# A nanobody against an Arm DNA-binding domain

The target was an Arm DNA-binding domain-containing protein from Mucilaginibacter.

Target sequence: MKTSQSFGVHFSIKKGREKEDGKTKVYASVTVNKEKVIIALPHFVNAESWDKGRGCVKVRLPEAKESNTYLEQVRFTITTY

Starting nanobody, numbered sequentially: QVQLQESGGGLVQAGGSLRLSCAVSGSIFGIINEDWYRQAPGKQRELVASLLRSGATNYADSVKGRFTITRDNAKNTVYLQMNSLKPEDTAVYYCHADSQSRRSFYDIEDYWGQGTQVTVSS

The two are predicted to dock like this:
Amino acid sequence: MKTSQSFGVHFSIKKGREKEDGKTKVYASVTVNKEKVIIALPHFVNAESWDKGRGCVKVRLPEAKESNTYLEQVRFTITTY
Amino acid sequence: QVQLQESGGGLVQAGGSLRLSCAVSGSIFGIINEDWYRQAPGKQRELVASLLRSGATNYADSVKGRFTITRDNAKNTVYLQMNSLKPEDTAVYYCHADSQSRRSFYDIEDYWGQGTQVTVSS
Repeated sequence: MKTSQSFGVHFSIKKGREKEDGKTKVYASVTVNKEKVIIALPHFVNAESWDKGRGCVKVRLPEAKESNTYLEQVRFTITTY
Repeated sequence: QVQLQESGGGLVQAGGSLRLSCAVSGSIFGIINEDWYRQAPGKQRELVASLLRSGATNYADSVKGRFTITRDNAKNTVYLQMNSLKPEDTAVYYCHADSQSRRSFYDIEDYWGQGTQVTVSS
């Protein structure tokens, strides 16, 4: 896009929403210009492993590589379509 | 405002089946997903089944293969089919919806039903 339009994707979780194993769903917040849509992803993460500031699984944890790779694939898919 | 009304709970023998229903009404346009939670005495409420707008589902390991969440869009009703019930499934079951707030850009609002008791006897 060569216009001045804005575009963003942010990932988040909500505490208190966990399954018995501590995992919870991830939400994607997609902003295009002045409009925002929140969708729930078919991806569950350990709530205690989440880095709120970065919007991903804490990078030092062993589960981070797989989960954060998935999240970046989602970001890429949303931003190219 | 989203309103949720559960039905279908009751007493059932182990190995039996129940179907819970959740009628969804009000401002349904902003709904992100619907879920079922349960809370057994002395335990924290836990997510049992989640149904996304895409049709994707996720289940707690303890209910996989036995419980199925579905939606009938014509009736705005979400179901939880519970088969092969065990005494451990005894709990109050809550219908839940996530909705995008129109007043707060980043907020996800929770809507809960009143709960319906499911009791599985051995």

All structures and binding changes were computed from modelled interfaces, not measured.

## CDR contacts along the target's surface

Step 1 changed binder Asn58 to Gly, giving a weaker predicted binder than the parent, here the starting design. In CDR2, Asn58 had hydrogen-bonded to target Lys19 and rested against target Phe44. Glycine, lacking a side chain, lost the bond and only grazed the ring, which probably explains the decline.

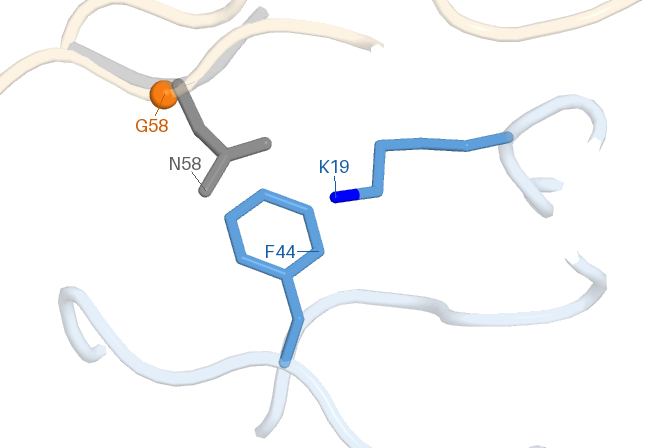
Asn58 to Gly beside target Lys19 and Phe44, with the old side chain gray, the new one orange and target residues blue. Only one of the repeated predictions is pictured each time, with dashes for its possible hydrogen bonds; the discussion ignores those that don't recur across predictions.

When step 2 introduced binder Asn33 to His and Tyr59 to Arg, the predicted verdict was severe impairment. Asn33, in CDR1, had lain against target Lys25, while Tyr59, in CDR2, only brushed target Lys19. The variant could not be placed reliably, and neither edit could be blamed alone.

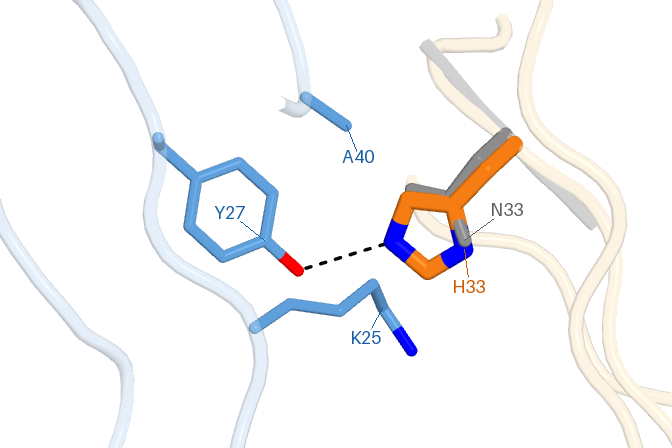
Asn33 to His, with target Lys25, Tyr27 and Ala40.

Step 3, binder Ser104 to Pro with Phe105 to Gly, was expected to strengthen the complex. Phe105 had leaned on target Lys36, yet neither new CDR3 residue touched the target steadily. The contacts did not explain the gain, though proline and glycine may have favored a useful loop shape. Both edits entered the parent.

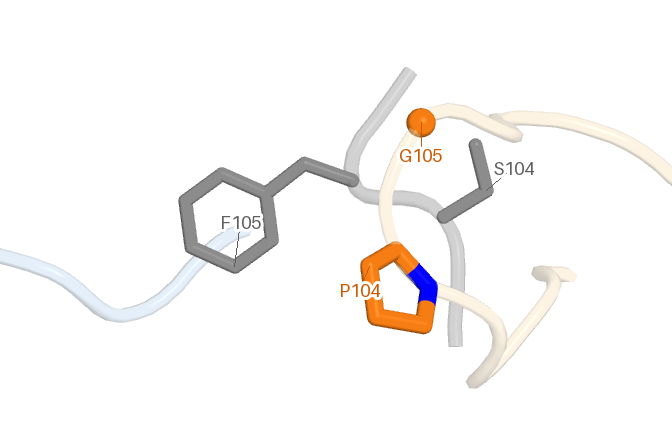
Ser104 to Pro and Phe105 to Gly, with the old binder laid onto the new pose and no target residue close enough to draw.

## CDR2 and its neighbors

Step 4 altered the binder by Leu52 to Trp and Asp98 to Tyr, greatly loosening its modelled grip. Leu52, in CDR2, had nestled against target Lys25, Ala40, Leu41 and Pro42. Asp98, in CDR3, had hydrogen-bonded to target Tyr27. With both enlarged, no dependable pose emerged.

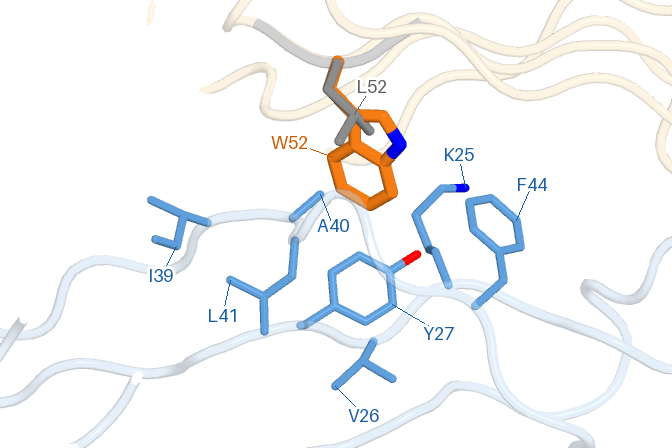
Leu52 to Trp laid onto the earlier pose, with target residues including Lys25, Ala40 and Leu41.

Step 5 tested binder Leu52 to Trp alone, and predicted affinity was badly compromised. Tryptophan kept leucine's partners, reached target Phe44 and hydrogen-bonded to the backbone of target Leu41. However, binder Asn33 and Ser50 lost hold of target Lys25, and binder Leu47 lost its backbone bond to target Glu18. The large ring apparently gained contacts at its neighbors' expense.

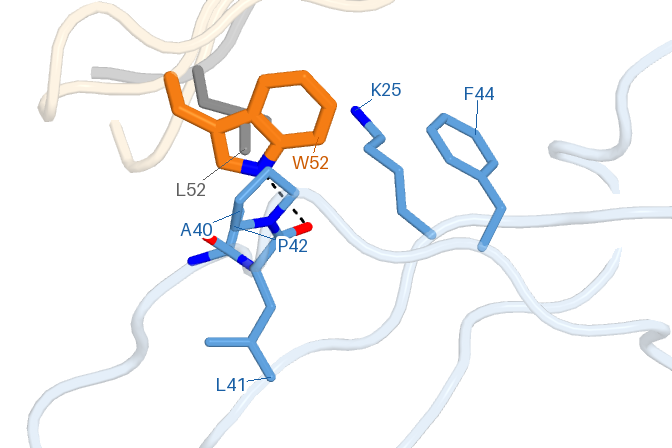
Leu52 to Trp among target Lys25, Ala40, Leu41, Pro42 and Phe44.

The step 6 variant, binder Asn33 to Ile with Asn58 to Leu, was a far weaker predicted binder than the parent. Two amides, beside target Lys25 and Lys19 respectively, became hydrocarbons unable to form side-chain hydrogen bonds. No trustworthy pose remained to separate their effects.

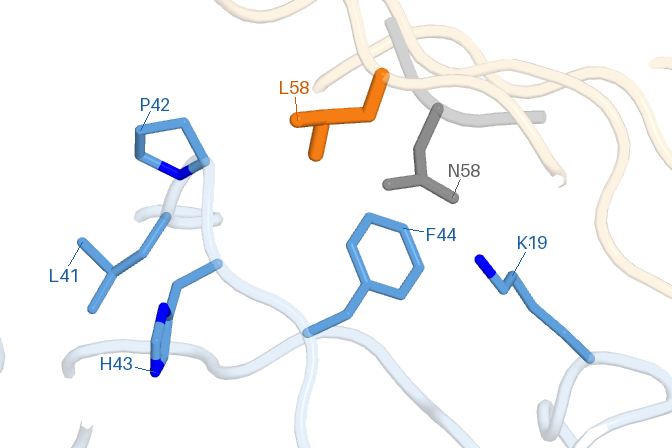
Asn58 to Leu, with target Lys19, Pro42 and Phe44 among the residues shown.

With binder Leu52 to Ile and Ile108 to Met in step 7, the computed verdict was improvement. Ile52 kept leucine's partners, and Met108, in CDR3, still lay against target Lys14, Tyr27 and Ile38. Binder Asp98 gained a salt bridge to target Arg17, while binder Gln100 lost its bond to the backbone of target Lys36. Reshaping these nonpolar side chains may have refined the fit, though their shares were unknown. Both were carried forward.

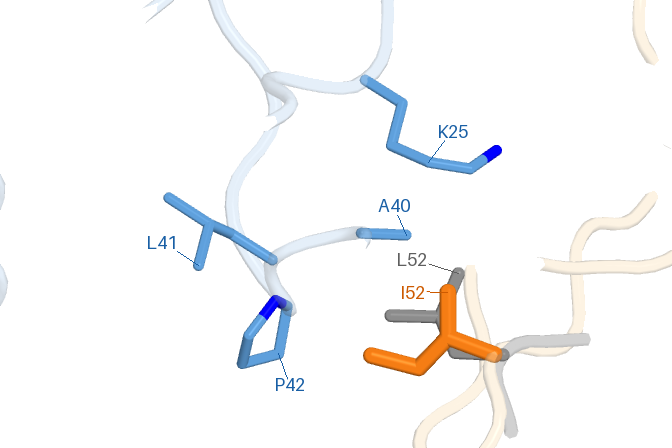
Leu52 to Ile against target Lys25, Ala40, Leu41 and Pro42.

Step 8, binder Tyr59 to His, was expected to leave the complex essentially unchanged. A backbone hydrogen bond to target Lys19 gave way to a glancing contact, suggesting that this position contributed little. The parent kept tyrosine.

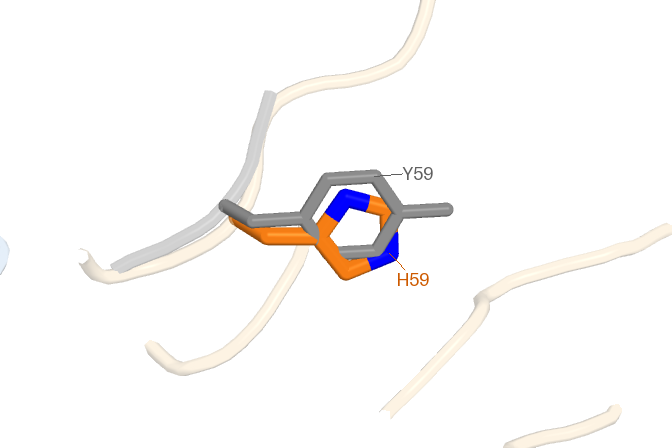
Tyr59 to His, with no target residue near enough to draw.

## Polar contacts with the target's lysines and arginine

Step 9 changed binder Ser50 to Phe and Asp110 to Lys, and the predicted grip loosened sharply. Ser50, in CDR2, had hydrogen-bonded to target Lys25, and Asp110, in CDR3, had formed a salt bridge with target Arg17. The variant had no reliable pose. Losing the hydroxyl, putting a positive charge near arginine, or both could have been responsible.

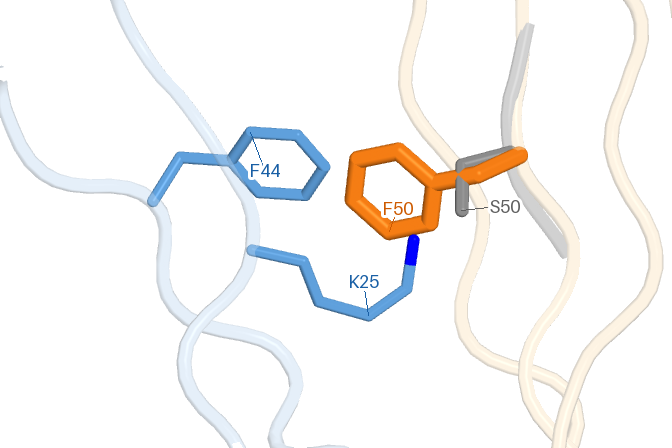
Ser50 to Phe laid onto the earlier pose, with target Lys25 and Phe44.

For step 10, binder Tyr59 to Trp with Asp98 to Ile, computed affinity was heavily compromised. Trp59 only skimmed target Lys19. Ile98 touched target Lys14 but gave up aspartate's salt bridge to target Arg17 and hydrogen bond to target Tyr27. Since His59 had been tolerated, the lost carboxylate was the likelier cause, though it was not isolated.

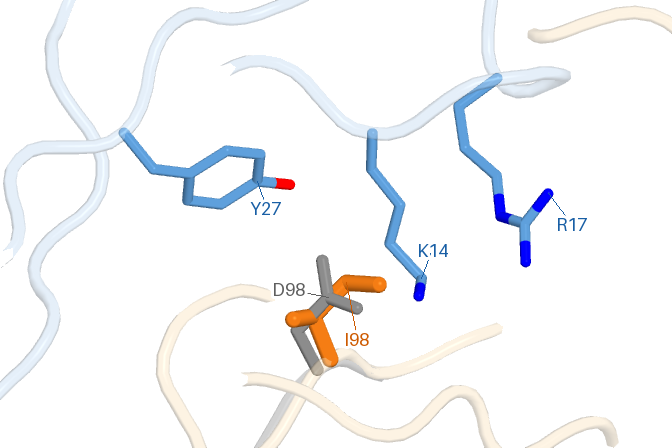
Asp98 to Ile, with target Lys14, Arg17 and Tyr27.

The step 11 variant, binder Asn33 to Tyr, was predicted to bind far more weakly than the parent. Asparagine had sat in light contact with target Lys25, Tyr27 and Ala40, while tyrosine yielded no credible pose. The space probably could not accommodate a ring, consistent with the earlier His33 variant.

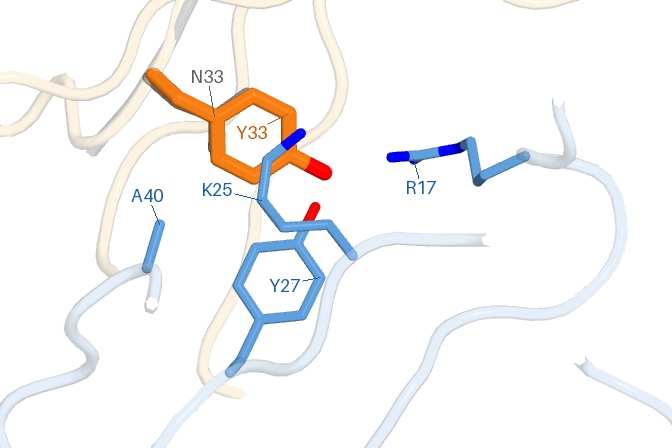
Asn33 to Tyr laid onto the earlier pose, with target Arg17, Lys25, Tyr27 and Ala40.

## The patch around target Ile38 and Ala40

When binder Ile32 to Val was introduced in step 12, the predicted verdict was impairment. Both versions of this CDR1 residue touched target Tyr27, Ile38, Ile39 and Ala40, so no lost partner explained it. Valine, one carbon smaller, perhaps filled this largely nonpolar patch less completely.

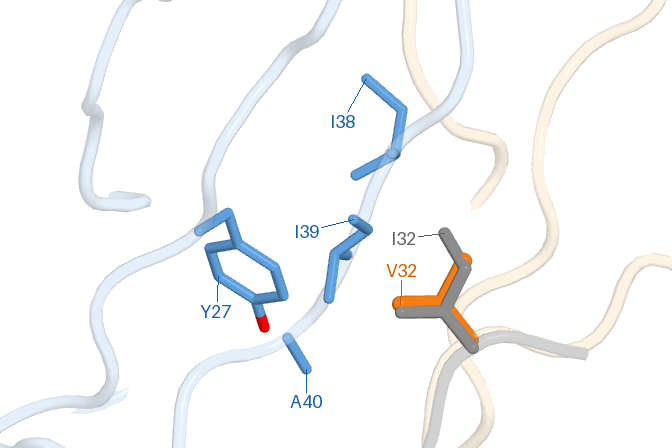
Ile32 to Val against target Tyr27, Ile38, Ile39 and Ala40.

Step 13, binder Ile52 to Trp, was expected to weaken the complex greatly. Tryptophan again kept the existing partners and reached target Phe44, this time bonding to the backbone of target Ala40. These additions did not explain the outcome, but the same result in two parents suggested that the ring was too bulky.

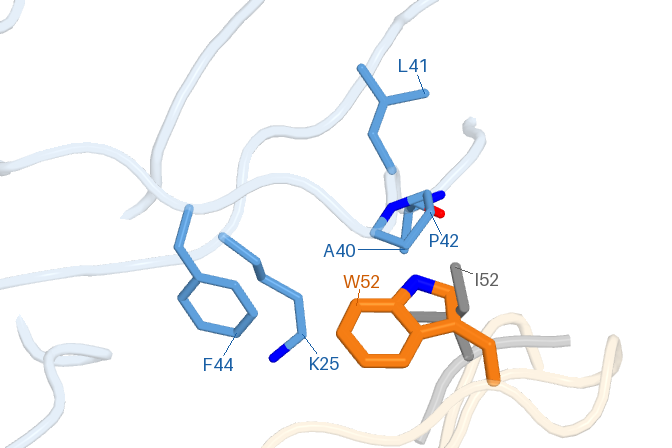
Ile52 to Trp among target Lys25, Ala40, Leu41, Pro42 and Phe44.

Step 14 altered binder Met108 to Pro, loosening the modelled grip. Methionine had spanned target Lys14, Tyr27 and Ile38, whereas proline reached only the last of these. Its short ring probably covered too little surface and may also have constrained the loop.

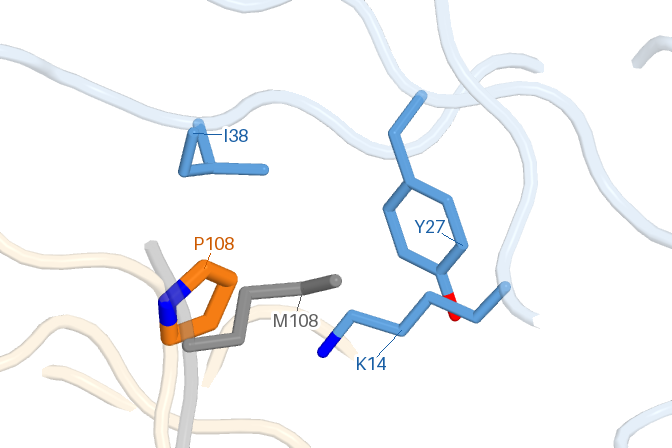
Met108 to Pro, with target Lys14, Tyr27 and Ile38.

## Around target Lys25, Arg17 and Lys14

In step 15, binder Ser50 to Tyr, predicted affinity was compromised. Tyrosine traded serine's hydrogen bond to target Lys25 for packing against that lysine and target Phe44, plus a bond to the backbone of target Leu41. Binder Ile52 lost contact with target Lys25, and binder Asp98 switched its salt bridge from target Arg17 to target Lys14 and Lys25. The ring seemed to disturb a network that suited serine.

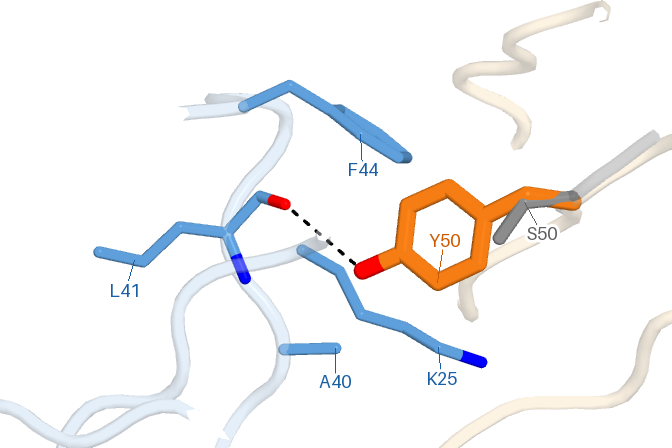
Ser50 to Tyr, with target Lys25, Ala40, Leu41 and Phe44.

The step 16 variant, binder Asp110 to Asn, was a much weaker predicted binder than the parent and had no dependable pose. Asparagine is close to aspartate in size but uncharged, so the salt bridge to target Arg17 was probably essential. Losing it could also have accounted for step 9.

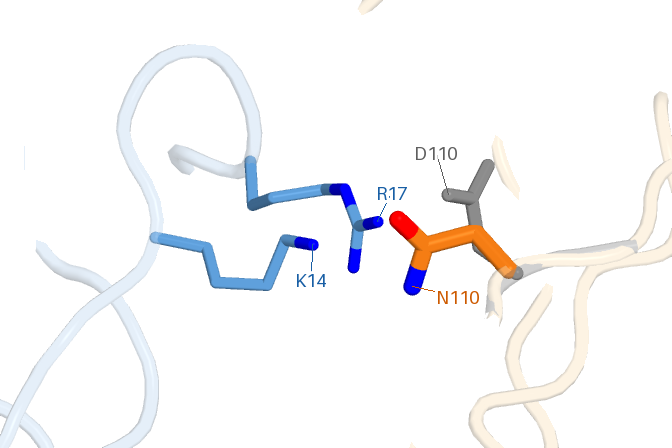
Asp110 to Asn laid onto the earlier pose, with target Lys14 and Arg17.

With binder Gly30 to Arg in step 17, the computed verdict was improvement. Neither residue at this CDR1 position touched the target steadily. Elsewhere, binder Gly105 gained a backbone bond to target Lys34, and binder Asp107 moved its salt bridge from target Lys36 to target Lys14, while some packing on target Ile39 and Tyr27 was lost. The benefit was presumably indirect, and Arg30 joined the parent.

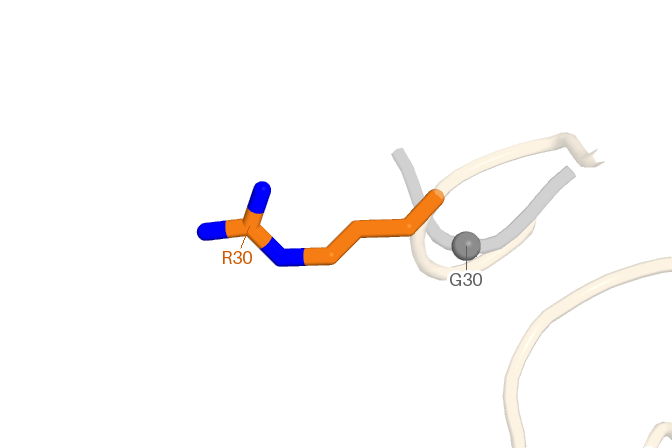
Gly30 to Arg, with no target residue within drawing range.

Step 18, binder Asn33 to Asp with Ile52 to Leu, was expected to weaken the complex. Asp33 gained a salt bridge to target Lys25 and a hydrogen bond to target Tyr27. However, Leu52 no longer touched that lysine, and the new bonds made by binder Gly105 and Asp107 in step 17 disappeared. These losses may have outweighed the gains, but neither edit was isolated.

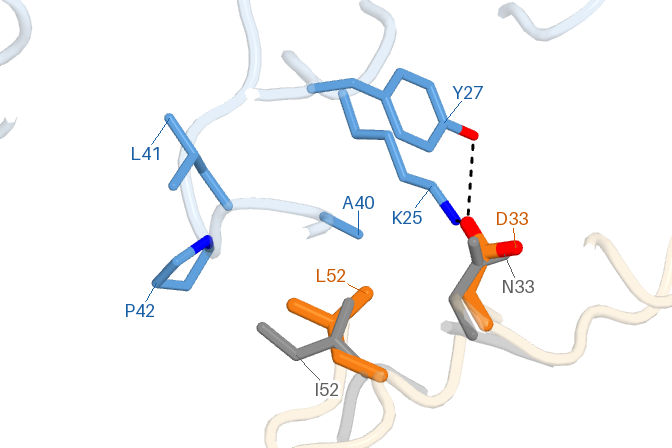
Asn33 to Asp and Ile52 to Leu, with target Lys25, Tyr27, Ala40, Leu41 and Pro42.

## The whole interface

The best design came from step 17 and carried Gly30 to Arg, Leu52 to Ile, Ser104 to Pro, Phe105 to Gly and Ile108 to Met. It was predicted to bind far better than the start, with a confidently modelled interface.

Final nanobody: QVQLQESGGGLVQAGGSLRLSCAVSGSIFRIINEDWYRQAPGKQRELVASLIRSGATNYADSVKGRFTITRDNAKNTVYLQMNSLKPEDTAVYYCHADSQSRRPGYDMEDYWGQGTQVTVSS

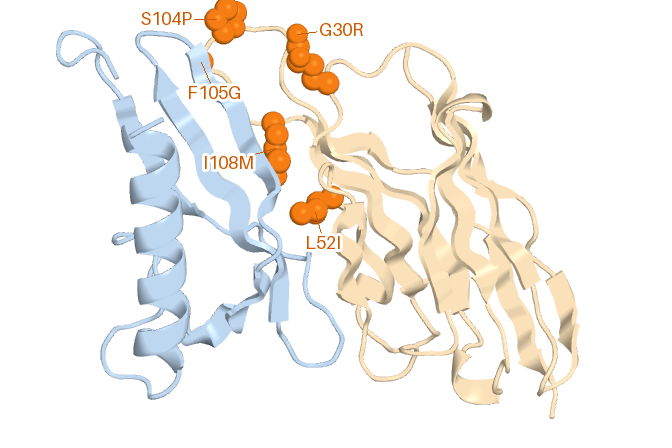
The final complex, with the target pale blue, the binder pale orange and side chains differing from the start as orange spheres.

The predictions favored acidic binder residues facing the target's basic ones: Asp110 and Asp98 at target Arg17, Asp107 at target Lys14, and Asp35 at target Lys25. The evidence was clearest for Asp110, while Asp35 and Asp107 were never edited. Compact polar residues suited binder positions 33, 50 and 58, beside target Lys25 and Lys19. The framework also contributed, with binder Leu47 and Ser62 bonding to target Glu18 and Glu20.

Medium-sized nonpolar side chains were favored at binder Ile32, Ile52 and Met108, covering target Tyr27, Ile38 and Ala40 through Pro42. The predictions argued against aromatic rings at binder positions 33, 50 and 52, against shortening the side chains at 32, 58 and 108, and against removing the charge at 110 or, less certainly, 98. Extra contacts alone were a poor guide to predicted affinity.